The target was a phosphomannomutase from Bacillota, or possibly one domain of that protein. The site was a patch of helices and adjoining loops, where nonpolar side chains lay among charged ones. The binder was a nanobody, whose three variable loops (CDR1, CDR2 and CDR3) are carried on a conserved framework. All structures were models, and every effect on binding was predicted from them rather than measured.

Target sequence: MQYRDTGRNSKCTPESWNKARKELIDAIVCMGYPEEFGEMIARNLRSEKMMRRMTAYLFSAKPRTAEEIADEMLALMSDRERWIAKKESEQANARYNEFLNGRSEEESK

Starting nanobody: QVQLQESGGGLVQPGGSLRLSCAASGSIDNDYLLGWYRQPPGKQREWVATILNDRLIYYADSVKGRFAISRDNAKNTVYLQMNDLKPEDTAVYYCNANYGGTDSWGQGTQVTVSS

Here is the predicted structure of the unmutated complex.
């Protein structure tokens, strides 16, 4: 059996997955948000099914704020993905708090 | 529309740290999607980091683990702590605020990482 290696090694996603991702990002951009916000939503949702559900939500609910959009994204994510996103946010905040504590120590001396 | 002003840029050696601040002219709350972007010499502006609230913080792969974005709504300020700086981090850094789909941009602050 011949293994196909195109030399790119990273897989191009199936056309239907790419289409779902593009439609989601396009919907977010159409609402006026940065493409990077759309890309982050797509990355967190990962699956074609969840991205299609998110796009349907955007058209039906017409959320008014980025916070509403992000809340629906979190609701669509699995428990594991939600936990990972929470840990990443906590880690970033912990580094900032360490920075502030260092500043306070310097200033108090 | 809020007005944004970056500060804290400068010249730093590789491996060094800088802290950028972005002051907003008006009140910013959790409905503001806040971010940092950068434009390296001769290249297009690229995304660096985004924060919506304490639970939702995102980074470009190239800076993850080295940069930390934060916000202080009481001071109407967003920060970017940049650690372990590399020559490829050299760029003009821009603060962005998006409210309900409308962008506001600062004028930028230069960061140069060089021996």
């Amino acid at each position: 059996m011949q293994y196909r290696d195109t030399g790119r090694n990273s897989k191009c996603t199936p056309e239907s997955w790419n289409k779902a991702r593009k439609e989601l990002i396009d919907a977010i951009v159409c609402m006026g948000y940065p493409e990077e916000f759309g890309e982050m939503i797509a990355r967190n949702l990962r699956s074609e099914k969840m991205m299609r559900r998110m796009t349907a939500y955007l058209f039906s609910a017409k959320p008014r704020t980025a916070e509403e959009i992000a809340d629906e994204m979190l609701a669509l994510m699995s428990d594991r993905e939600r936990w990972i996103a929470k840990k990443e946010s906590e880690q970033a905040n912990a580094r900032y708090n360490e920075f502030l504590n260092g500043r306070s120590e310097e200033e108090s001396k | 529309q809020v007005q944004l002003q970056e500060s804290g840029g400068g010249l730093v050696q590789p491996g060094g740290s800088l802290r950028l601040s972005c002051a907003a002219s008006g009140s910013i709350d959790n409905d503001y999607l806040l971010g940092w972007y950068r434009q390296p010499p001769g290249k297009q502006r690229e995304w660096v980091a985004t924060i919506l609230n304490d639970r939702l913080i995102y980074y470009a792969d190239s800076v993850k683990g080295r940069f930390a974005i934060s916000r202080d709504n009481a001071k109407n300020t967003v920060y970017l702590q940049m650690n372990d700086l590399k020559p490829e981090d050299t760029a003009v850094y821009y603060c962005n605020a998006n409210y309900g789909g409308t962008d506001s941009w600062g004028q930028g602050t230069q960061v140069t990482v060089s021996s």

Residues are numbered sequentially along each chain, without an antibody numbering scheme. Each trial made one or more replacements in the template, meaning the best design up to that point.

The first trial made the replacement N30E in CDR1, where Asn30 only grazed the target's Glu67. Affinity for the target after N30E was predicted to be reduced. The variant could not be placed on the target with confidence, so its contacts were unknown. A new negative charge near a glutamate may have been unfavorable.

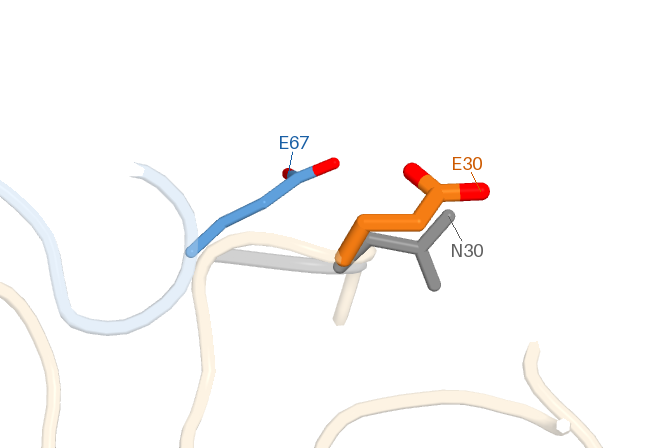
N30E near target Glu67, with the old side chain in gray, the new one in orange and the target in blue. Throughout, dashed lines are the polar contacts of just the one model drawn; the discussion ignores those that don't recur across predictions.

Y59Q altered a CDR2 tyrosine that rested against the target's Ala92. This variant was predicted to bind much less tightly than the template, and it had no reliable pose. Glutamine lacks tyrosine's broad ring, which may have been needed to cover the alanine or to support the binder's own structure.

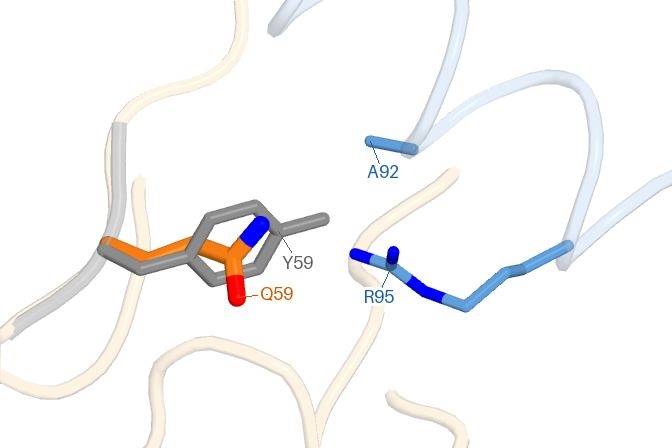
Y59Q overlaid on the template's pose, with target Ala92 and Arg95.

The next trial combined L56P, I57V and T102W. In CDR2, Leu56 packed against target Leu74 and Ile57 brushed target Ser89 and Asn93, while Thr102 in CDR3 made no consistent contact. Carrying these replacements, the binder was expected to bind far worse, and no dependable pose emerged. Proline restricts the backbone and could have distorted CDR2, although its effect could not be separated from the others.

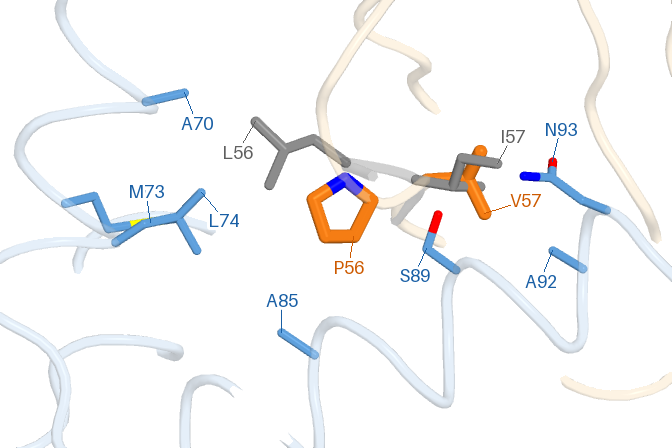
L56P and I57V overlaid on the template's pose, with target residues including Leu74, Ser89 and Asn93.

L33V and T50A both shortened side chains. Leu33 in CDR1 lay against the target's Pro34 and Phe37, whereas Thr50 in CDR2 had no lasting contact. The predicted binding outlook for the pair was strongly negative, and the model left the pose uncertain. Valine may have fitted the nonpolar patch less well, but T50A could also have contributed.

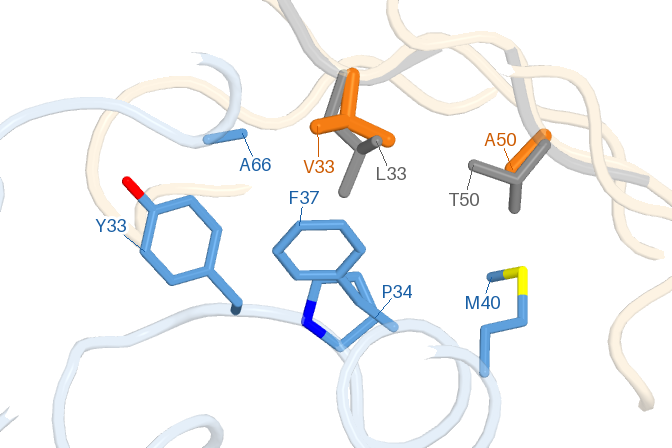
L33V and T50A overlaid on the template's pose, with target residues including Pro34 and Phe37.

L52T, D54S and Y58H were made together in CDR2. Leu52 packed against target Ala66 and Glu67, Asp54 formed a hydrogen bond involving the backbone with target Ser89, and Tyr58 lay against target Met40 and Asn44. Predicted binding, given these replacements, dropped sharply, and no trustworthy complex was obtained. Threonine and histidine offer less nonpolar surface than the residues they replaced, a plausible but unisolated cause.

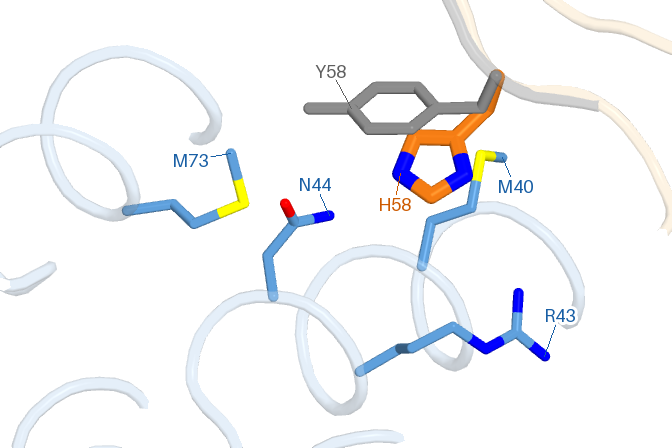
Y58H overlaid on the template's pose, with target Met40, Arg43, Asn44 and Met73.

D31L changed a CDR1 aspartate that touched the target's Thr65 and sat close to the like charge of its Glu67. Computed affinity after D31L was greatly reduced, and the binder found no well-defined position. Leucine removed the charge, but its nonpolar bulk may have been ill suited to these polar neighbors.

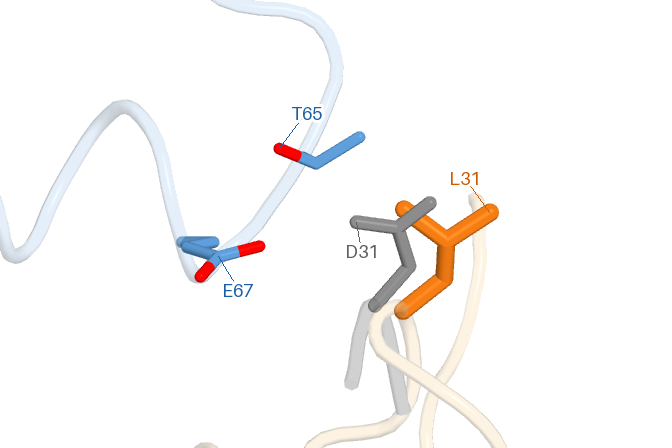
D31L overlaid on the template's pose, with target Thr65 and Glu67.

D31S replaced the same aspartate, beside target Thr65 and Glu67, with serine. This variant was predicted to bind more tightly, and it became the template. Ser31 kept the contact with Thr65, although the binder's Tyr58 lost its packing against target Asn44. Serine probably relieved repulsion from Glu67 while remaining small and polar. The contrast with leucine showed that removing the charge was not enough in itself.

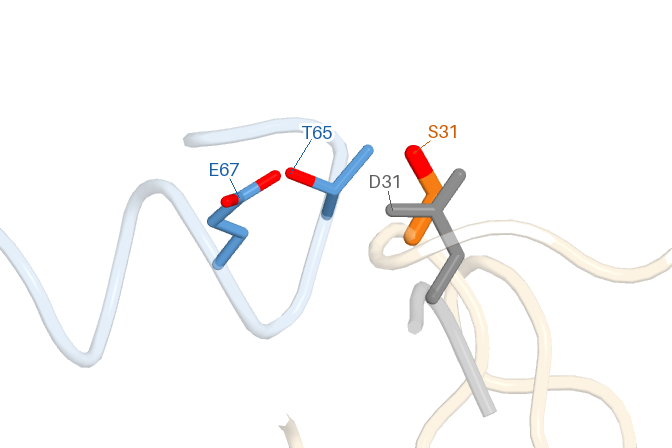
D31S with target Thr65 and Glu67.

L52Y introduced an aromatic ring where Leu52, in the new template, rested on the target's Ala66. Carrying L52Y, the binder was predicted to bind far worse, with no credible pose. The space against the target's helix was perhaps too confined for tyrosine.

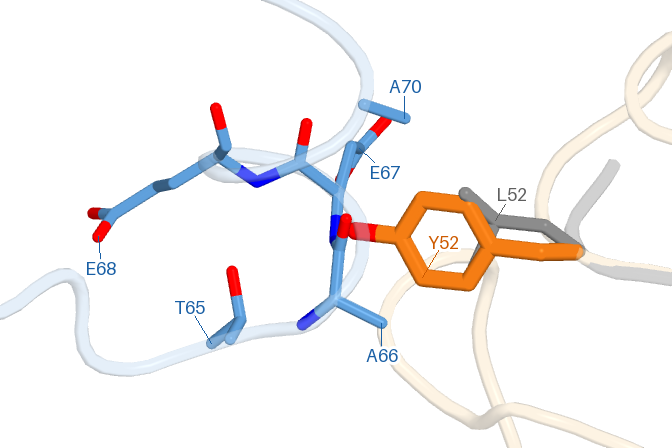
L52Y overlaid on the template's pose, with target residues including Ala66, Glu67 and Ala70.

L52F, I57P and N98Q followed as a group. Leu52 touched target Ala66, and Ile57 grazed target Asn93. In CDR3, Asn98 formed a hydrogen bond to the backbone of target Gly32 and packed against target Tyr33. The computed outlook for binding was strongly negative, and the pose was unresolved. This agreed with a poor fit for rings at position 52, but the proline or the longer reach of glutamine could equally have been responsible.

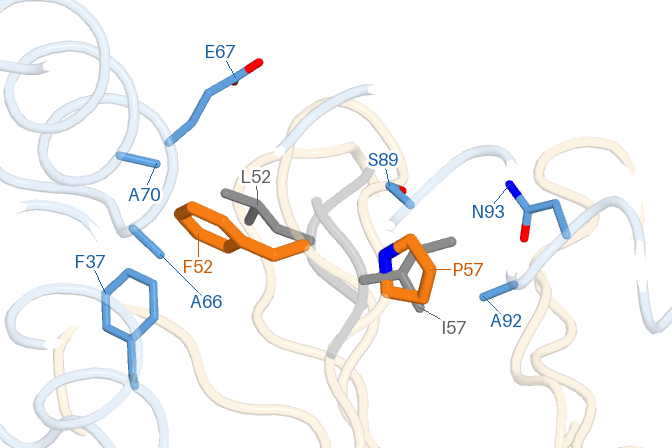
L52F and I57P overlaid on the template's pose, with target residues including Phe37, Ala66 and Asn93.

L56F and G100R enlarged two lightly engaged residues. Leu56 now only skimmed target Ala70 and Met73, and Gly100 in CDR3 skimmed target Met31, Tyr33 and Arg64. Given this pair, predicted binding rose, and the variant became the template. The pose shifted, and Phe56 packed against target Phe37, Ala70 and Met73. The binder's Trp47, Tyr58 and Asn98 gained contacts with target Met40, Asn44 and Pro34, respectively. Because Arg100 lay near the like charge of target Arg64, the ring's coverage of nonpolar surface was the likelier source of the gain, though it was not tested alone.

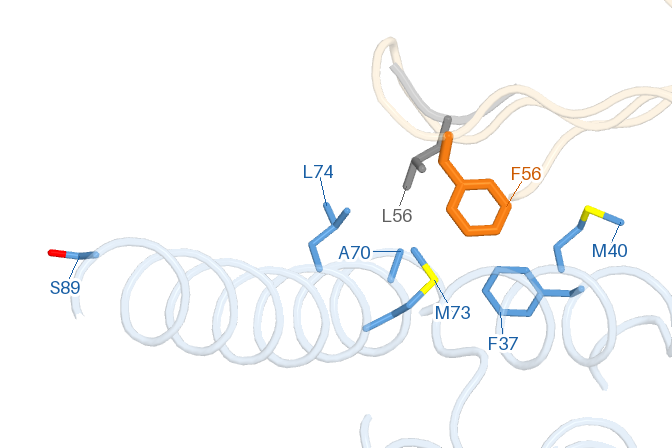
L56F with target residues including Phe37, Ala70, Met73 and Leu74.

The next trial joined Y32G, Y58W and R100S. The binder's Tyr32 had no regular contact, Tyr58 packed against target Met40 and Asn44 and hydrogen bonded to the latter, and Arg100 remained near target Arg64. Modelled affinity after these replacements was improved, and all three were carried forward.

Trp58 packed against target Glu36, Phe37 and Met40 and formed a hydrogen bond to the Glu36 backbone, as tryptophan's broad ring and NH group allow. Ser100 exchanged a likely repulsion for a hydrogen bond to the backbone of target Arg64. The binder's Gly32 made no steady contact, but its flexibility may have let CDR1 settle: Ser31 gained backbone-to-backbone hydrogen bonds with target Ala66 and Glu67, and Leu33 reached Ala66. The binder's Trp47, Phe56 and Asn98 gave up their contacts with target Met40, Phe37 and Pro34. No single replacement could be credited with the improvement.

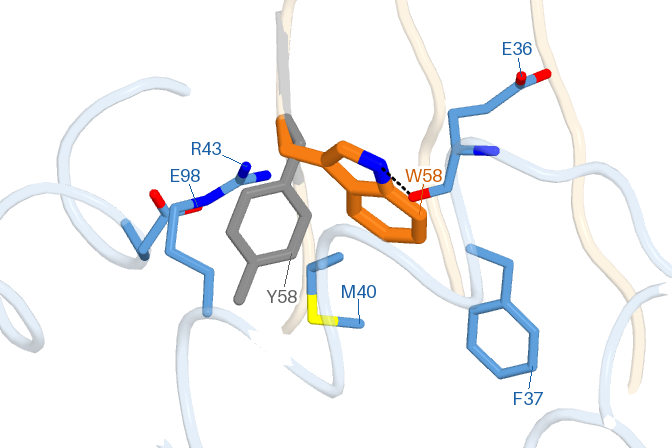
Y58W, with the earlier binder overlaid on the new pose and target residues including Glu36, Phe37 and Met40.

S100D and G101R placed charges in CDR3, where Ser100 bonded to the backbone of target Arg64 and Gly101 lightly touched target Met31, Gly32 and Tyr33. The variant was predicted to bind less tightly than the template. Arg101 packed against those target residues, and the binder's Asp61 gained a salt bridge with target Arg43. However, Asp100 held no steady contact, despite being opposite in charge to Arg64, and Ser31 lost its backbone bonds. The lost hydrogen bonds apparently outweighed the additions.

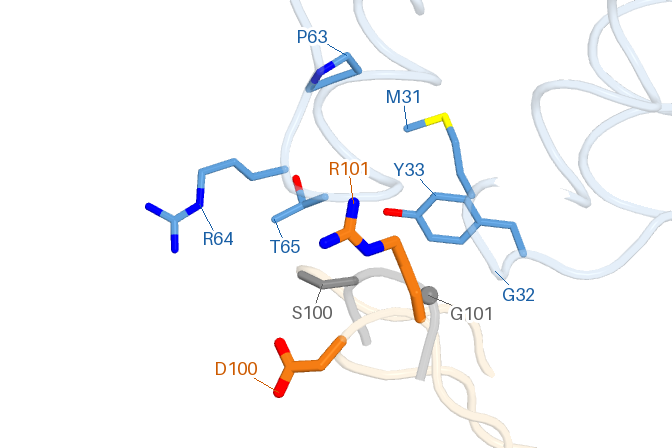
S100D and G101R with target residues including Met31, Gly32, Tyr33 and Arg64.

S31P and G101P put proline into two loops. Ser31 touched target Thr65 and bonded to the backbone of target Ala66 and Glu67, while Gly101 grazed target residues 31 to 33. Carrying both, the binder was expected to bind far worse. The pose moved, Pro31 lost steady contact, and Pro101 merely brushed target Gly32. The binder's Trp58 parted from target Glu36, and its Leu52 from target Phe37. Salt bridges from binder Arg55 and Asp61 to target Glu67 and Arg43 did not compensate. Proline is rigid and lacks a backbone NH, so it plausibly disrupted the pairing at position 31, although Pro101 may have shared responsibility.

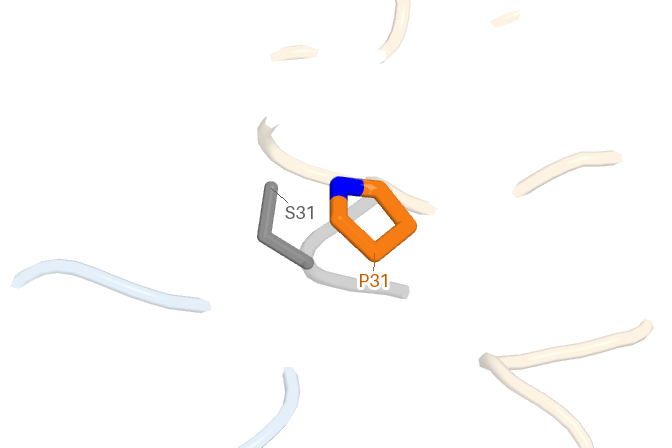
S31P, with the earlier binder overlaid on the new pose and no target residue near enough to be drawn.

L33I exchanged leucine for its isomer at a position that packed against target Pro34, Phe37 and Ala66. The predicted binding outlook was negative. Ile33 kept these contacts and added target Tyr33, yet the binder's Ser31 lost its backbone bonds to target Ala66 and Glu67. Isoleucine branches next to the backbone, which may have nudged CDR1 out of alignment.

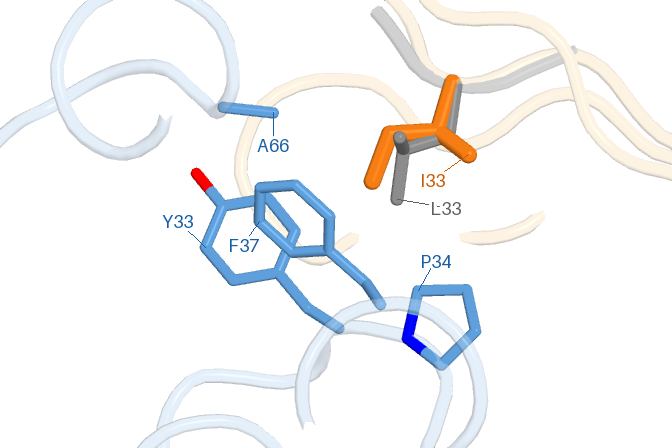
L33I with target Tyr33, Pro34, Phe37 and Ala66.

F56M and G101L altered Phe56, then resting on target Ala70, Met73 and Leu74, and Gly101, at the fringe of target residues 31 to 33. Computed binding, given these replacements, fell steeply. Met56 retained the same partners, and Leu101 made no steady contact. The binder's Ser31 and Trp58 lost their hydrogen bonds to target Glu67 and Glu36, and its Leu52 left target Phe37. The contacts at the replaced positions did not explain so large a loss. Either a flexible chain in place of the ring or the loss of glycine might have unsettled the interface.

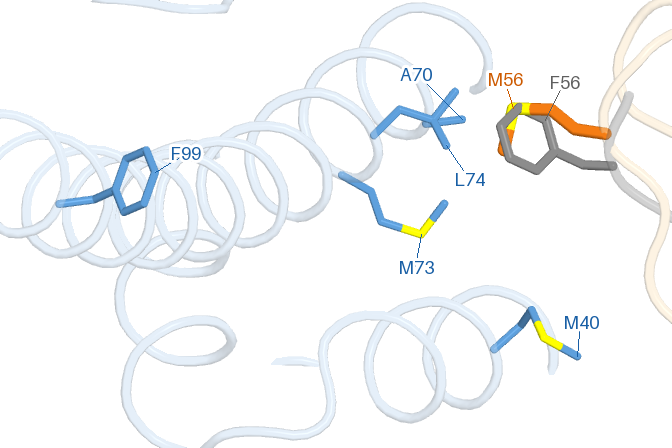
F56M with target residues including Ala70, Met73 and Leu74.

L33V and L52V shortened two leucines that both touched target Phe37 and Ala66, with Leu33 also meeting target Pro34 and Leu52 meeting target Glu67. Affinity after this pair was predicted to be reduced. Val33 lost Ala66 while gaining target Tyr33, and Val52 no longer reached Glu67. The binder's Trp58 gained target Met73 but lost its packing and hydrogen bond at target Glu36, and a salt bridge between binder Asp61 and target Arg43 again accompanied a poorer result. The shorter, differently branched valines probably changed how the binder was seated.

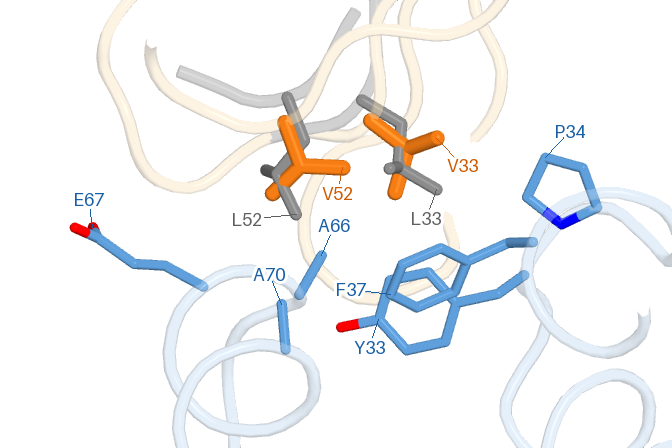
L33V and L52V with target residues including Pro34, Phe37, Ala66 and Glu67.

The best design overall was the template produced by the eleventh trial. It differed from the start by D31S, Y32G, L56F, Y58W and G100S, had a confidently modelled interface, and was predicted to bind far better than the starting nanobody.

Final nanobody: QVQLQESGGGLVQPGGSLRLSCAASGSIDNSGLLGWYRQPPGKQREWVATILNDRFIWYADSVKGRFAISRDNAKNTVYLQMNDLKPEDTAVYYCNANYSGTDSWGQGTQVTVSS

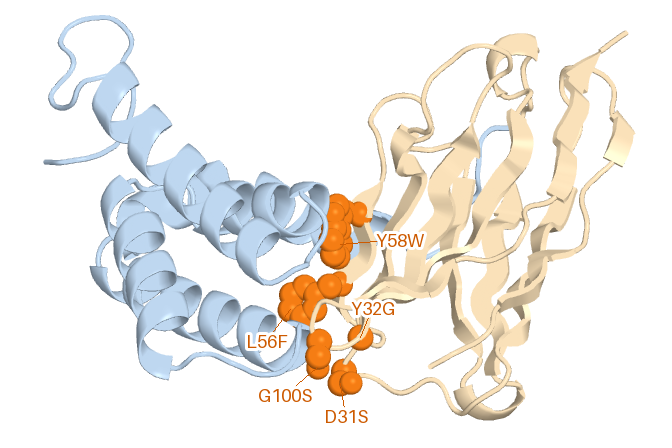
The final complex, with the target in pale blue, the binder in pale orange and the side chains that differ from the start as orange spheres.

For this target, the predictions favored closely fitted nonpolar packing bordered by hydrogen bonds to the target's backbone. Leucines at binder positions 33 and 52 covered target Phe37 and Ala66. Aromatic residues suited positions 56 and 58, with phenylalanine against target Ala70, Met73 and Leu74, and tryptophan against target Glu36, Phe37 and Met40. Small, neutral, polar serines suited positions 31 and 100, beside target residues 64 to 67. The binder's Asn98 bonded to the backbone of target Gly32, while framework Tyr37 and Trp47, which were never varied, held target Glu36.

The predictions disfavored added negative charge near target Glu67, leucine at binder position 31, rings at 52, and valine or isoleucine in place of the central leucines. Variants that introduced loop prolines or replaced the binder's Gly101 also fared worse, although those changes always came with others. Extra contacts and salt bridges brought no predicted benefit when the backbone hydrogen bonds of the binder's Ser31, Trp58 or Ser100 were lost.